Editing a minibinder against pullulanase

Pullulanase target sequence: MNRKLTTLALASVMAITAGCATTGGERDYSKSLYLRGQFAWWDALPEYKVKKVDNGLYRTEVELKADGQPYEFKFGDANWTSGTNCGYLSEEDKDVQLNKPVKANCSAVFENFRFTPPETGTYGFYFDVRGETPEIYIDEAN

Starting binder, 66 residues: SESEAAKKRREAKIIKKMAIEAAERGGISKKDAEIIINALKNPDDISPGQLEIIIQILSVILRALQ

Folding the sequences together gives this model.
């Protein structure tokens, strides 16, 4: 309920200034890609479907409790199809920190990202395919 | 770089440990833990996707028990 109002307000504030289309053929991940993880029993829930916020940049929000434990997650479609089963690329990408992009492997199996929220609150999760390698990053949704 | 088969065997060992811990902490029954462990006796017969789902479920249960 409150997440949808917060998402709209925060998306307006955090709008990314226009960039040009940069990467080959256009694919619209908002049709099939979800943020999936422990906070949702790994389900592909409608509220965690990514939304397009720029060409090649997608975002969704999730409220996380800061209990000192990491949340494991990936970006994936409903069926974990290869090409949209996006986990970490290398061990150095596994533990995600706020405002620090890490690299994804979209043919992953078992390569779950981890994020330990520093405070209870709403976080924006980004899926970025504007470069040669998919990246993800997390910010605070304020 | 680890082969897919080697990854599968490593993850199967992790799942067995997770199932034992979950049963010890009351997150799953001892019978269900035994079913999981016995099914993983031959991990080469299990698809990577099925192993991933088992890890996903157990990870939520164990996190909730922390």
């Amino acid at each position: 309920m409150n997440r949808k109002l917060t998402t709209l307000a925060l998306a307006s504030v955090m709008a990314i200034t226009a960039g040009c289309a940069t990467t080959g053929g256009e694919r619209d991940y908002s049709k099939s890609l979800y943020l999936r993880g422990q906070f949702a029993w790994w389900d592909a829930l409608p509220e965690y479907k990514v939304k397009k916020v720029d060409n090649g940049l997608y975002r969704t929000e999730v409220e996380l409790k800061a209990d000192g434990q990491p949340y494991e997650f990936k970006f994936g479609d409903a069926n974990w199809t290869s090409g949209t089963n996006c986990g970490y690329l290398s061990e150095e990408d596994k533990d995600v920190q706020l405002n620090k992009p890490v690299k994804a492997n979209c043919s992953a199996v078992f390569e779950n990202f981890r994020f330990t929220p520093p405070e209870t609150g709403t976080y924006g999760f980004y899926f970025d395919v504007r470069g040669e390698t998919p990246e993800i990053y997390i910010d605070e949704a304020n | 770089s680890e082969s897919e088969a080697a990854k599968k065997r490593r993850e199967a060992k992790i799942i067995k440990k997770m199932a034992i811990e979950a049963a010890e902490r009351g997150g799953i029954s001892k019978k269900d833990a035994e079913i999981i462990i016995n099914a993983l006796k031959n991990p080469d017969d299990i698809s990577p996707g099925q192993l991933e789902i088992i890890i996903q479920i157990l990870s939520v249960i164990l996190r909730a028990l922390q």

The site is built mostly from target loops, which carry the aromatic Trp41, Trp42, Trp80 and Phe110 and the acidic Asp43, Asp67 and Glu111. Strands contribute Tyr71, Glu72, Lys74 and Asn85. The binder meets this surface with helix 3 and part of helix 1. All structures and outcomes here are computed, not measured.

Each candidate makes one edit to the current lead, the best design so far, which is initially the starting binder.

Problem: Binder Arg63, in helix 3, forms a salt bridge with target Asp67, lies against Gln38, Gln69 and Tyr71, and hydrogen-bonds to the backbone of Gln69 and Pro70. Is asparagine in place of Arg63 harmful or helpful?

Solution: Harmful, the prediction says, and the candidate has no reliable pose. Asparagine probably lacks the reach and charge those contacts need.

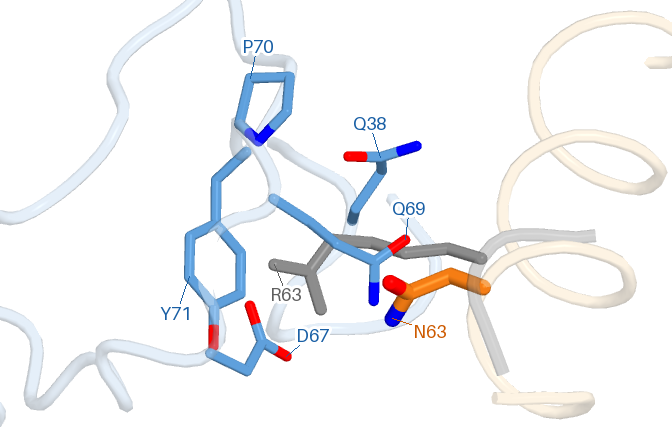
Asparagine (orange) in place of binder Arg63 (gray), with target Gln38, Asp67, Gln69, Pro70 and Tyr71 (blue). Throughout, dashed lines are the polar contacts of just the one model drawn; the text goes by what most predictions agree on, which may be fewer bonds.

Problem: Binder Ile55, in helix 3, rests against target Phe110. Would tyrosine in place of Ile55 be an upgrade for binding?

Solution: No, more of a wash in the model, so isoleucine stays. Tyrosine still meets Phe110, but the binder shifts. Helix 1 gains packing against target Val109 and Phe110, while losses include the salt bridge to target Glu111. These changes may cancel out.

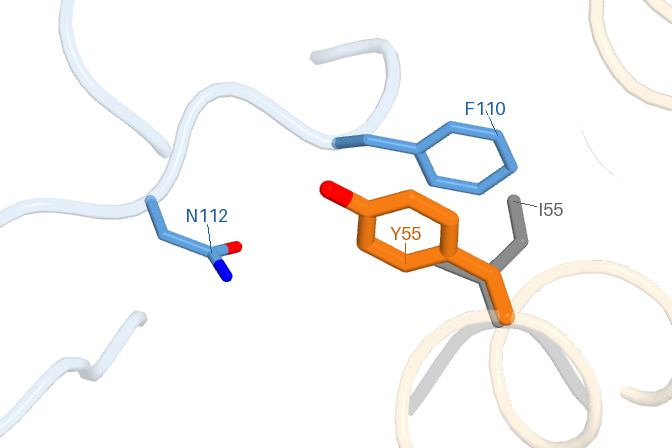
Tyrosine in place of binder Ile55, with target Phe110 and Asn112.

Problem: Would serine in place of binder Arg63, the partner of target Asp67, help or hurt the interaction?

Solution: It is predicted to hurt, leaving the binder's placement uncertain. A small hydroxyl side chain presumably cannot span the gap that arginine fills.

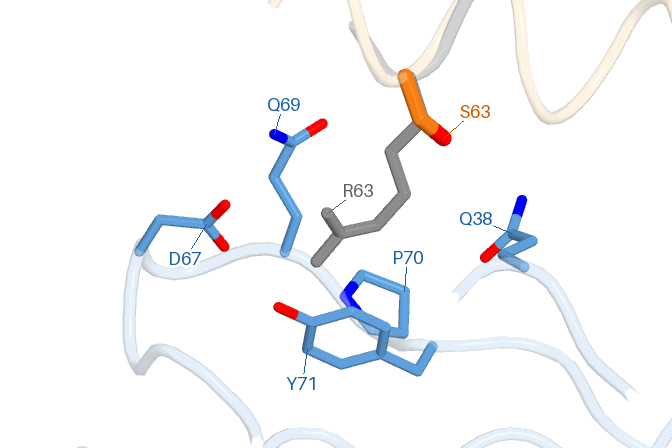
Serine in place of binder Arg63, with target Gln38, Asp67, Gln69 and Tyr71.

Problem: Lysine in place of binder Arg63 keeps a positive charge for target Asp67. Is this candidate predicted to strengthen or weaken binding?

Solution: Predicted to weaken it, with no trustworthy pose. Charge alone seems insufficient: lysine lacks arginine's flat guanidinium group, which can pack while donating several hydrogen bonds.

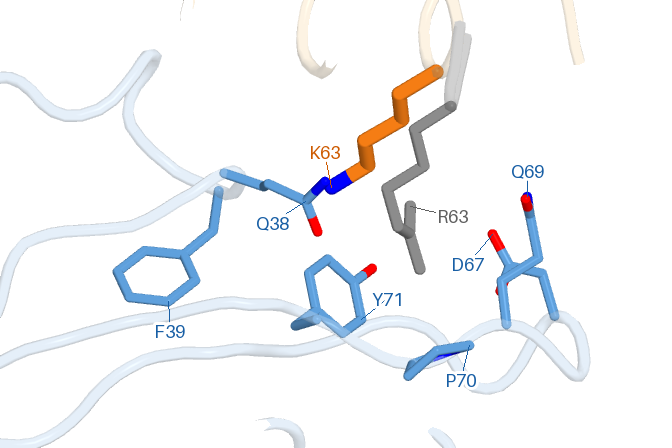
Lysine in place of binder Arg63, with target Gln38, Asp67, Gln69 and Tyr71.

Problem: Binder Lys7, in helix 1, forms a salt bridge with target Glu111. Is arginine in place of Lys7 expected to enhance or reduce affinity?

Solution: Expected to reduce it. The bulkier tip may fit poorly, but without a dependable pose there are no contacts to explain the result.

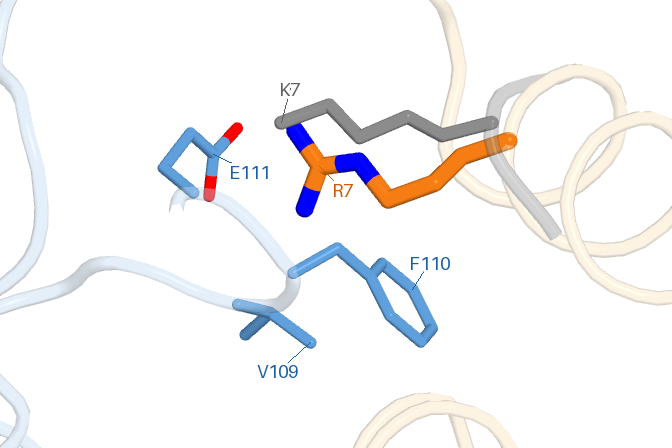
Arginine in place of binder Lys7, with target Val109, Phe110 and Glu111.

Problem: Binder Ile57, in helix 3, only grazes target Trp41. Is lysine in place of Ile57 harmful or helpful?

Solution: Helpful, by prediction, and this candidate becomes the current lead. Lysine forms a salt bridge with target Asp43 and a hydrogen bond to the Trp41 backbone. These apparently outweigh what is lost as the binder shifts: the bridge to target Glu111 and some contact with Phe110.

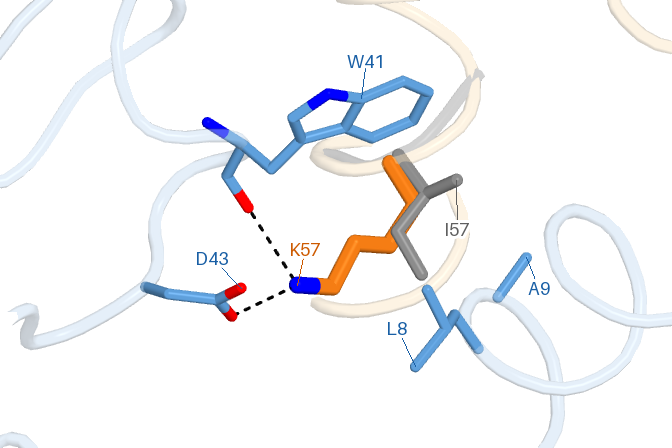
Lysine in place of binder Ile57, with target Trp41 and Asp43.

Problem: Binder Ile35, in helix 2, just brushes target Leu10. Suppose someone puts aspartate in place of Ile35. Would that be an upgrade?

Solution: No, predicted binding is about the same, and the edit is dropped. Aspartate makes no lasting target contact, although the pose adjusts to add contacts with target Phe110 and Trp42. The position likely matters little because it lies outside the main interface.

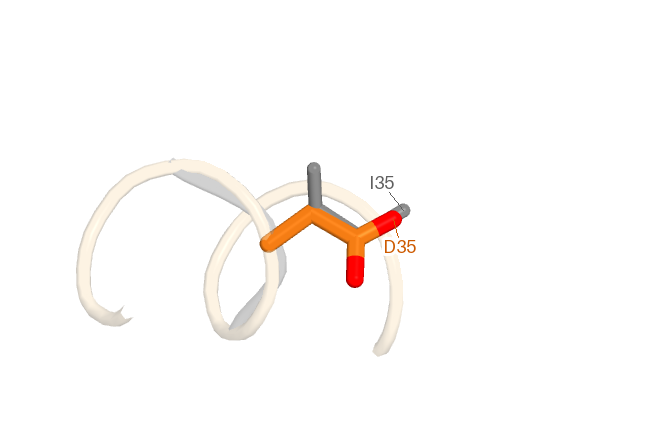
Aspartate in place of binder Ile35, with no target residue near enough to draw.

Problem: Binder Gln56, in helix 3, lies against target Trp42. Would isoleucine in place of Gln56 help or hurt?

Solution: It hurts badly in the model, and no credible pose emerges. Although tryptophan might seem to invite a hydrophobic neighbour, isoleucine's branching near the backbone may fit poorly, or the polar amide may be needed.

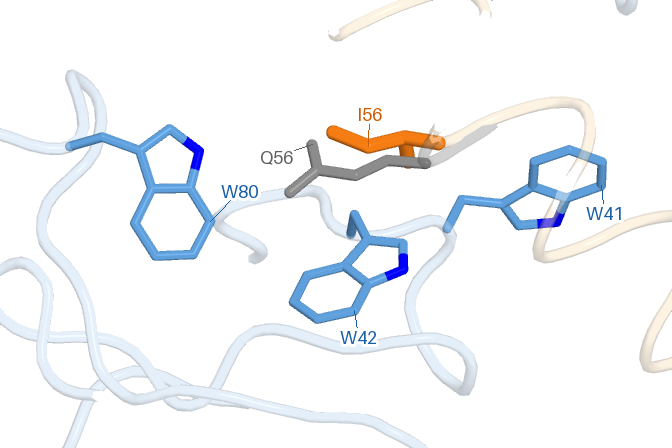
Isoleucine in place of binder Gln56, with target Trp41, Trp42 and Trp80.

Problem: Binder Arg63 still engages target Asp67 and its neighbours. Is methionine in place of Arg63 predicted to strengthen or weaken binding?

Solution: Predicted to weaken it greatly, with the pose left in doubt. Methionine is long and flexible, but length apparently cannot substitute for arginine's charge and hydrogen bonds.

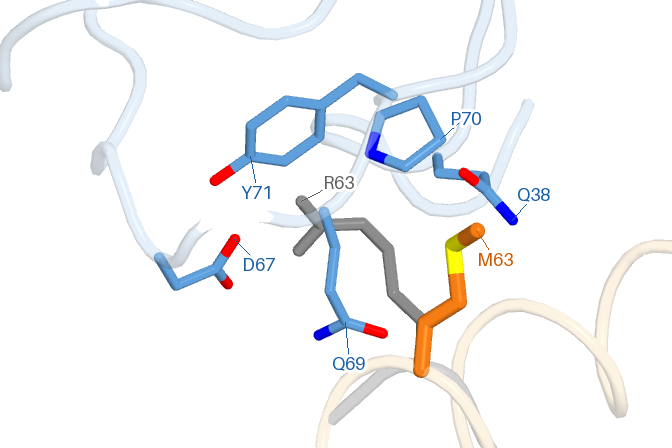
Methionine in place of binder Arg63, with target Gln38, Asp67, Gln69 and Tyr71.

Problem: Binder Ser59, in helix 3, hydrogen-bonds to target Gln38. Is asparagine in place of Ser59 expected to enhance or reduce affinity?

Solution: Expected to reduce it. Asparagine keeps that bond and adds others to target Trp42 and Glu72. However, the binder moves: its Arg63 loses hydrogen bonds with target Gln69, and its Glu52 stops packing against Phe110. Accommodating the larger side chain may cost more than the new bonds return.

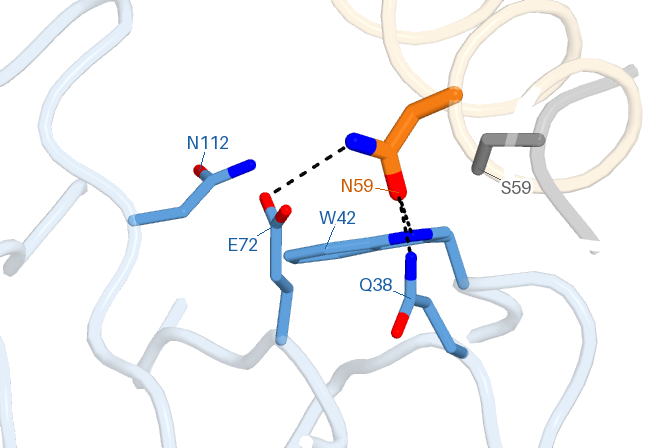
Asparagine in place of binder Ser59, with target Gln38, Trp42, Glu72 and Asn112.

Problem: Binder Ile61, in helix 3, sits against target Trp41. Is methionine in place of Ile61 harmful or helpful?

Solution: Harmful, according to the model, which cannot place the candidate with confidence. Both residues are hydrophobic, so isoleucine's compact, branched shape may be what counts.

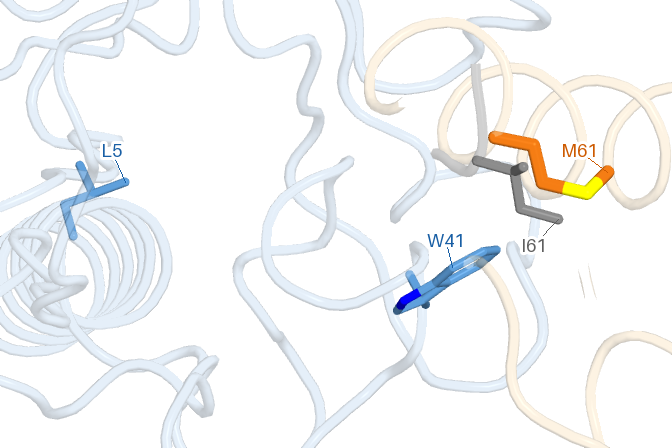
Methionine in place of binder Ile61, with target Leu5 and Trp41.

Problem: Binder Pro48, early in helix 3, has no consistent target contact. Would leucine in place of Pro48 be an upgrade for binding?

Solution: Yes, a large predicted upgrade, and Leu48 joins Lys57 in the current lead. Leucine reaches target Phe110. In the shifted pose, binder Glu52 gains packing against target Val109 and hydrogen bonds to Asn85 and the Phe110 backbone. The added hydrophobic contact probably seats this end of the helix better.

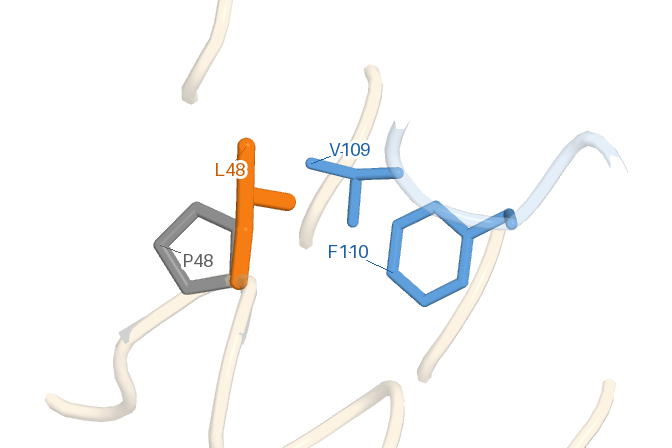
Leucine in place of binder Pro48, with target Val109 and Phe110.

Problem: Would lysine in place of binder Ile61, which leans on target Trp41, help or hurt the interaction?

Solution: Hurt, the model says. Lysine still touches Trp41, so the contacts alone give no explanation. Like methionine, it may be too flexible to cover the ring as well as isoleucine.

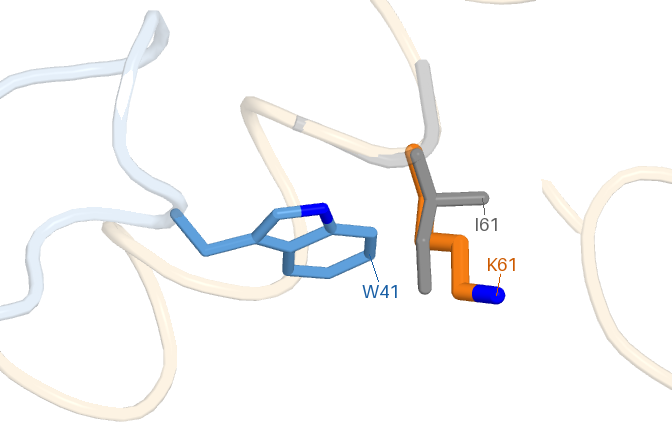
Lysine in place of binder Ile61, with target Trp41.

Problem: Binder Gln56 now lies against target Trp42 and Trp80, and its backbone hydrogen-bonds to Trp42. Is asparagine in place of Gln56 predicted to strengthen or weaken binding?

Solution: Neither; predicted binding stays about the same, and glutamine remains. Asparagine keeps the Trp42 contacts and trades Trp80 for a hydrogen bond to target Asn112, while binder Ser59 loses its bond to Trp42. Set beside the isoleucine result, this suggests that an amide of either length suits the position.

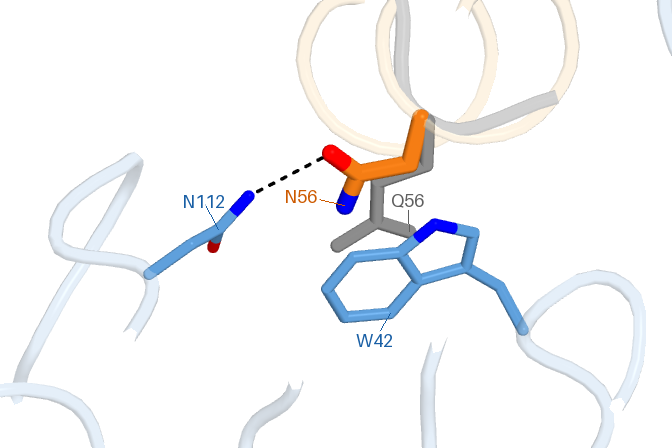
Asparagine in place of binder Gln56, with target Trp42 and Asn112.

Problem: Binder Glu11, in helix 1, rests against target Phe110. Is leucine in place of Glu11 expected to enhance or reduce affinity?

Solution: Expected to reduce it sharply. Leucine also meets Phe110, but the pose changes, separating binder Leu48 from that ring and breaking the bond from binder Arg63's backbone to target Gln69. A locally plausible hydrophobic match seems to disturb the wider fit.

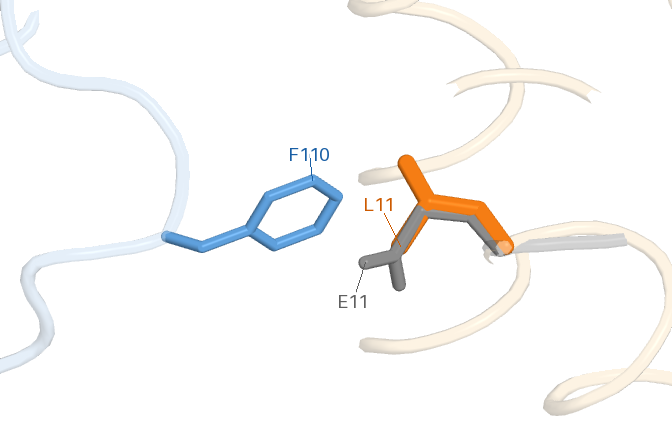
Leucine in place of binder Glu11, with target Phe110.

Problem: Binder Ile55 contacts target Phe110 in the current lead, which carries Leu48 and Lys57. Is tyrosine in place of Ile55 harmful or helpful here?

Solution: Very helpful, by prediction, and the edit is kept. Tyrosine lies against target Phe110 and Glu72 and hydrogen-bonds to the latter. Binder Leu48 gains contact with target Val109, and binder Lys7 bonds to that residue's backbone. This edit is neutral in the starting binder, so the intervening edits probably position the hydroxyl to reach Glu72.

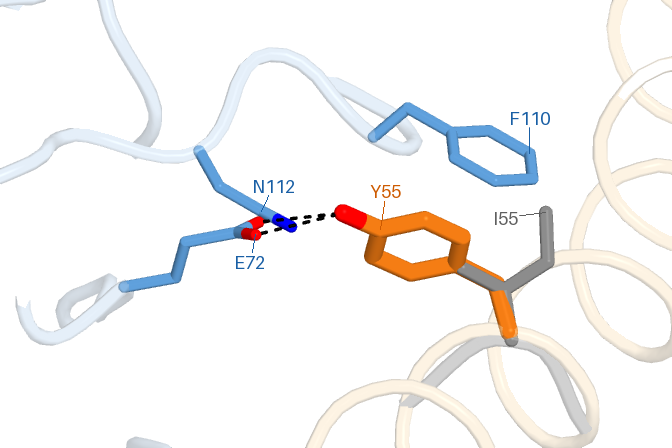
Tyrosine in place of binder Ile55, with target Glu72, Phe110 and Asn112.

The best design overall carries Leu48, Tyr55 and Lys57 and is predicted to bind far better than the start. Its sequence is: SESEAAKKRREAKIIKKMAIEAAERGGISKKDAEIIINALKNPDDISLGQLEIIYQKLSVILRALQ

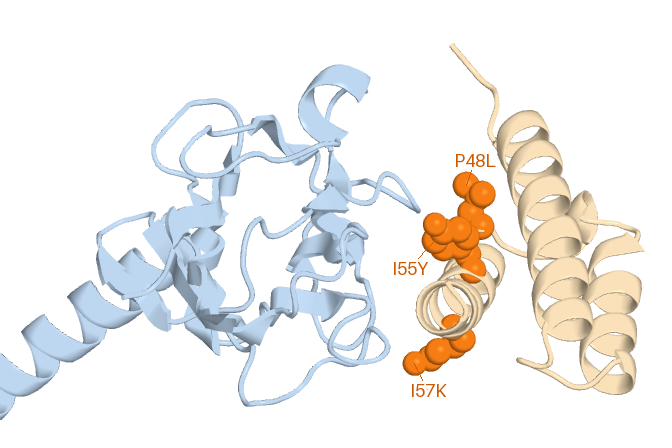
The final complex, with the target pale blue, the binder pale orange and the edited side chains as orange spheres.

Against this target, the predictions favor a helix that combines aromatic packing with well-placed polar groups. Binder position 63 calls for arginine, facing target Asp67 and the nearby backbone, and position 57 benefits from lysine facing Asp43. Around target Val109 and Phe110, they favor leucine at 48 and, with Leu48 and Lys57 present, tyrosine at 55 reaching Glu72. Binder Glu52, never varied, also pairs with target Lys74. Beside target Trp41 and Trp42, the preferences are an amide at 56, a small serine at 59 and a branched isoleucine at 61.

The predictions argue against replacing binder Arg63, even with lysine, and against arginine at 7, leucine at 11, isoleucine at 56, asparagine at 59, and methionine or lysine at 61. Matching a charge or adding a contact appears to pay only when the interface as a whole still fits.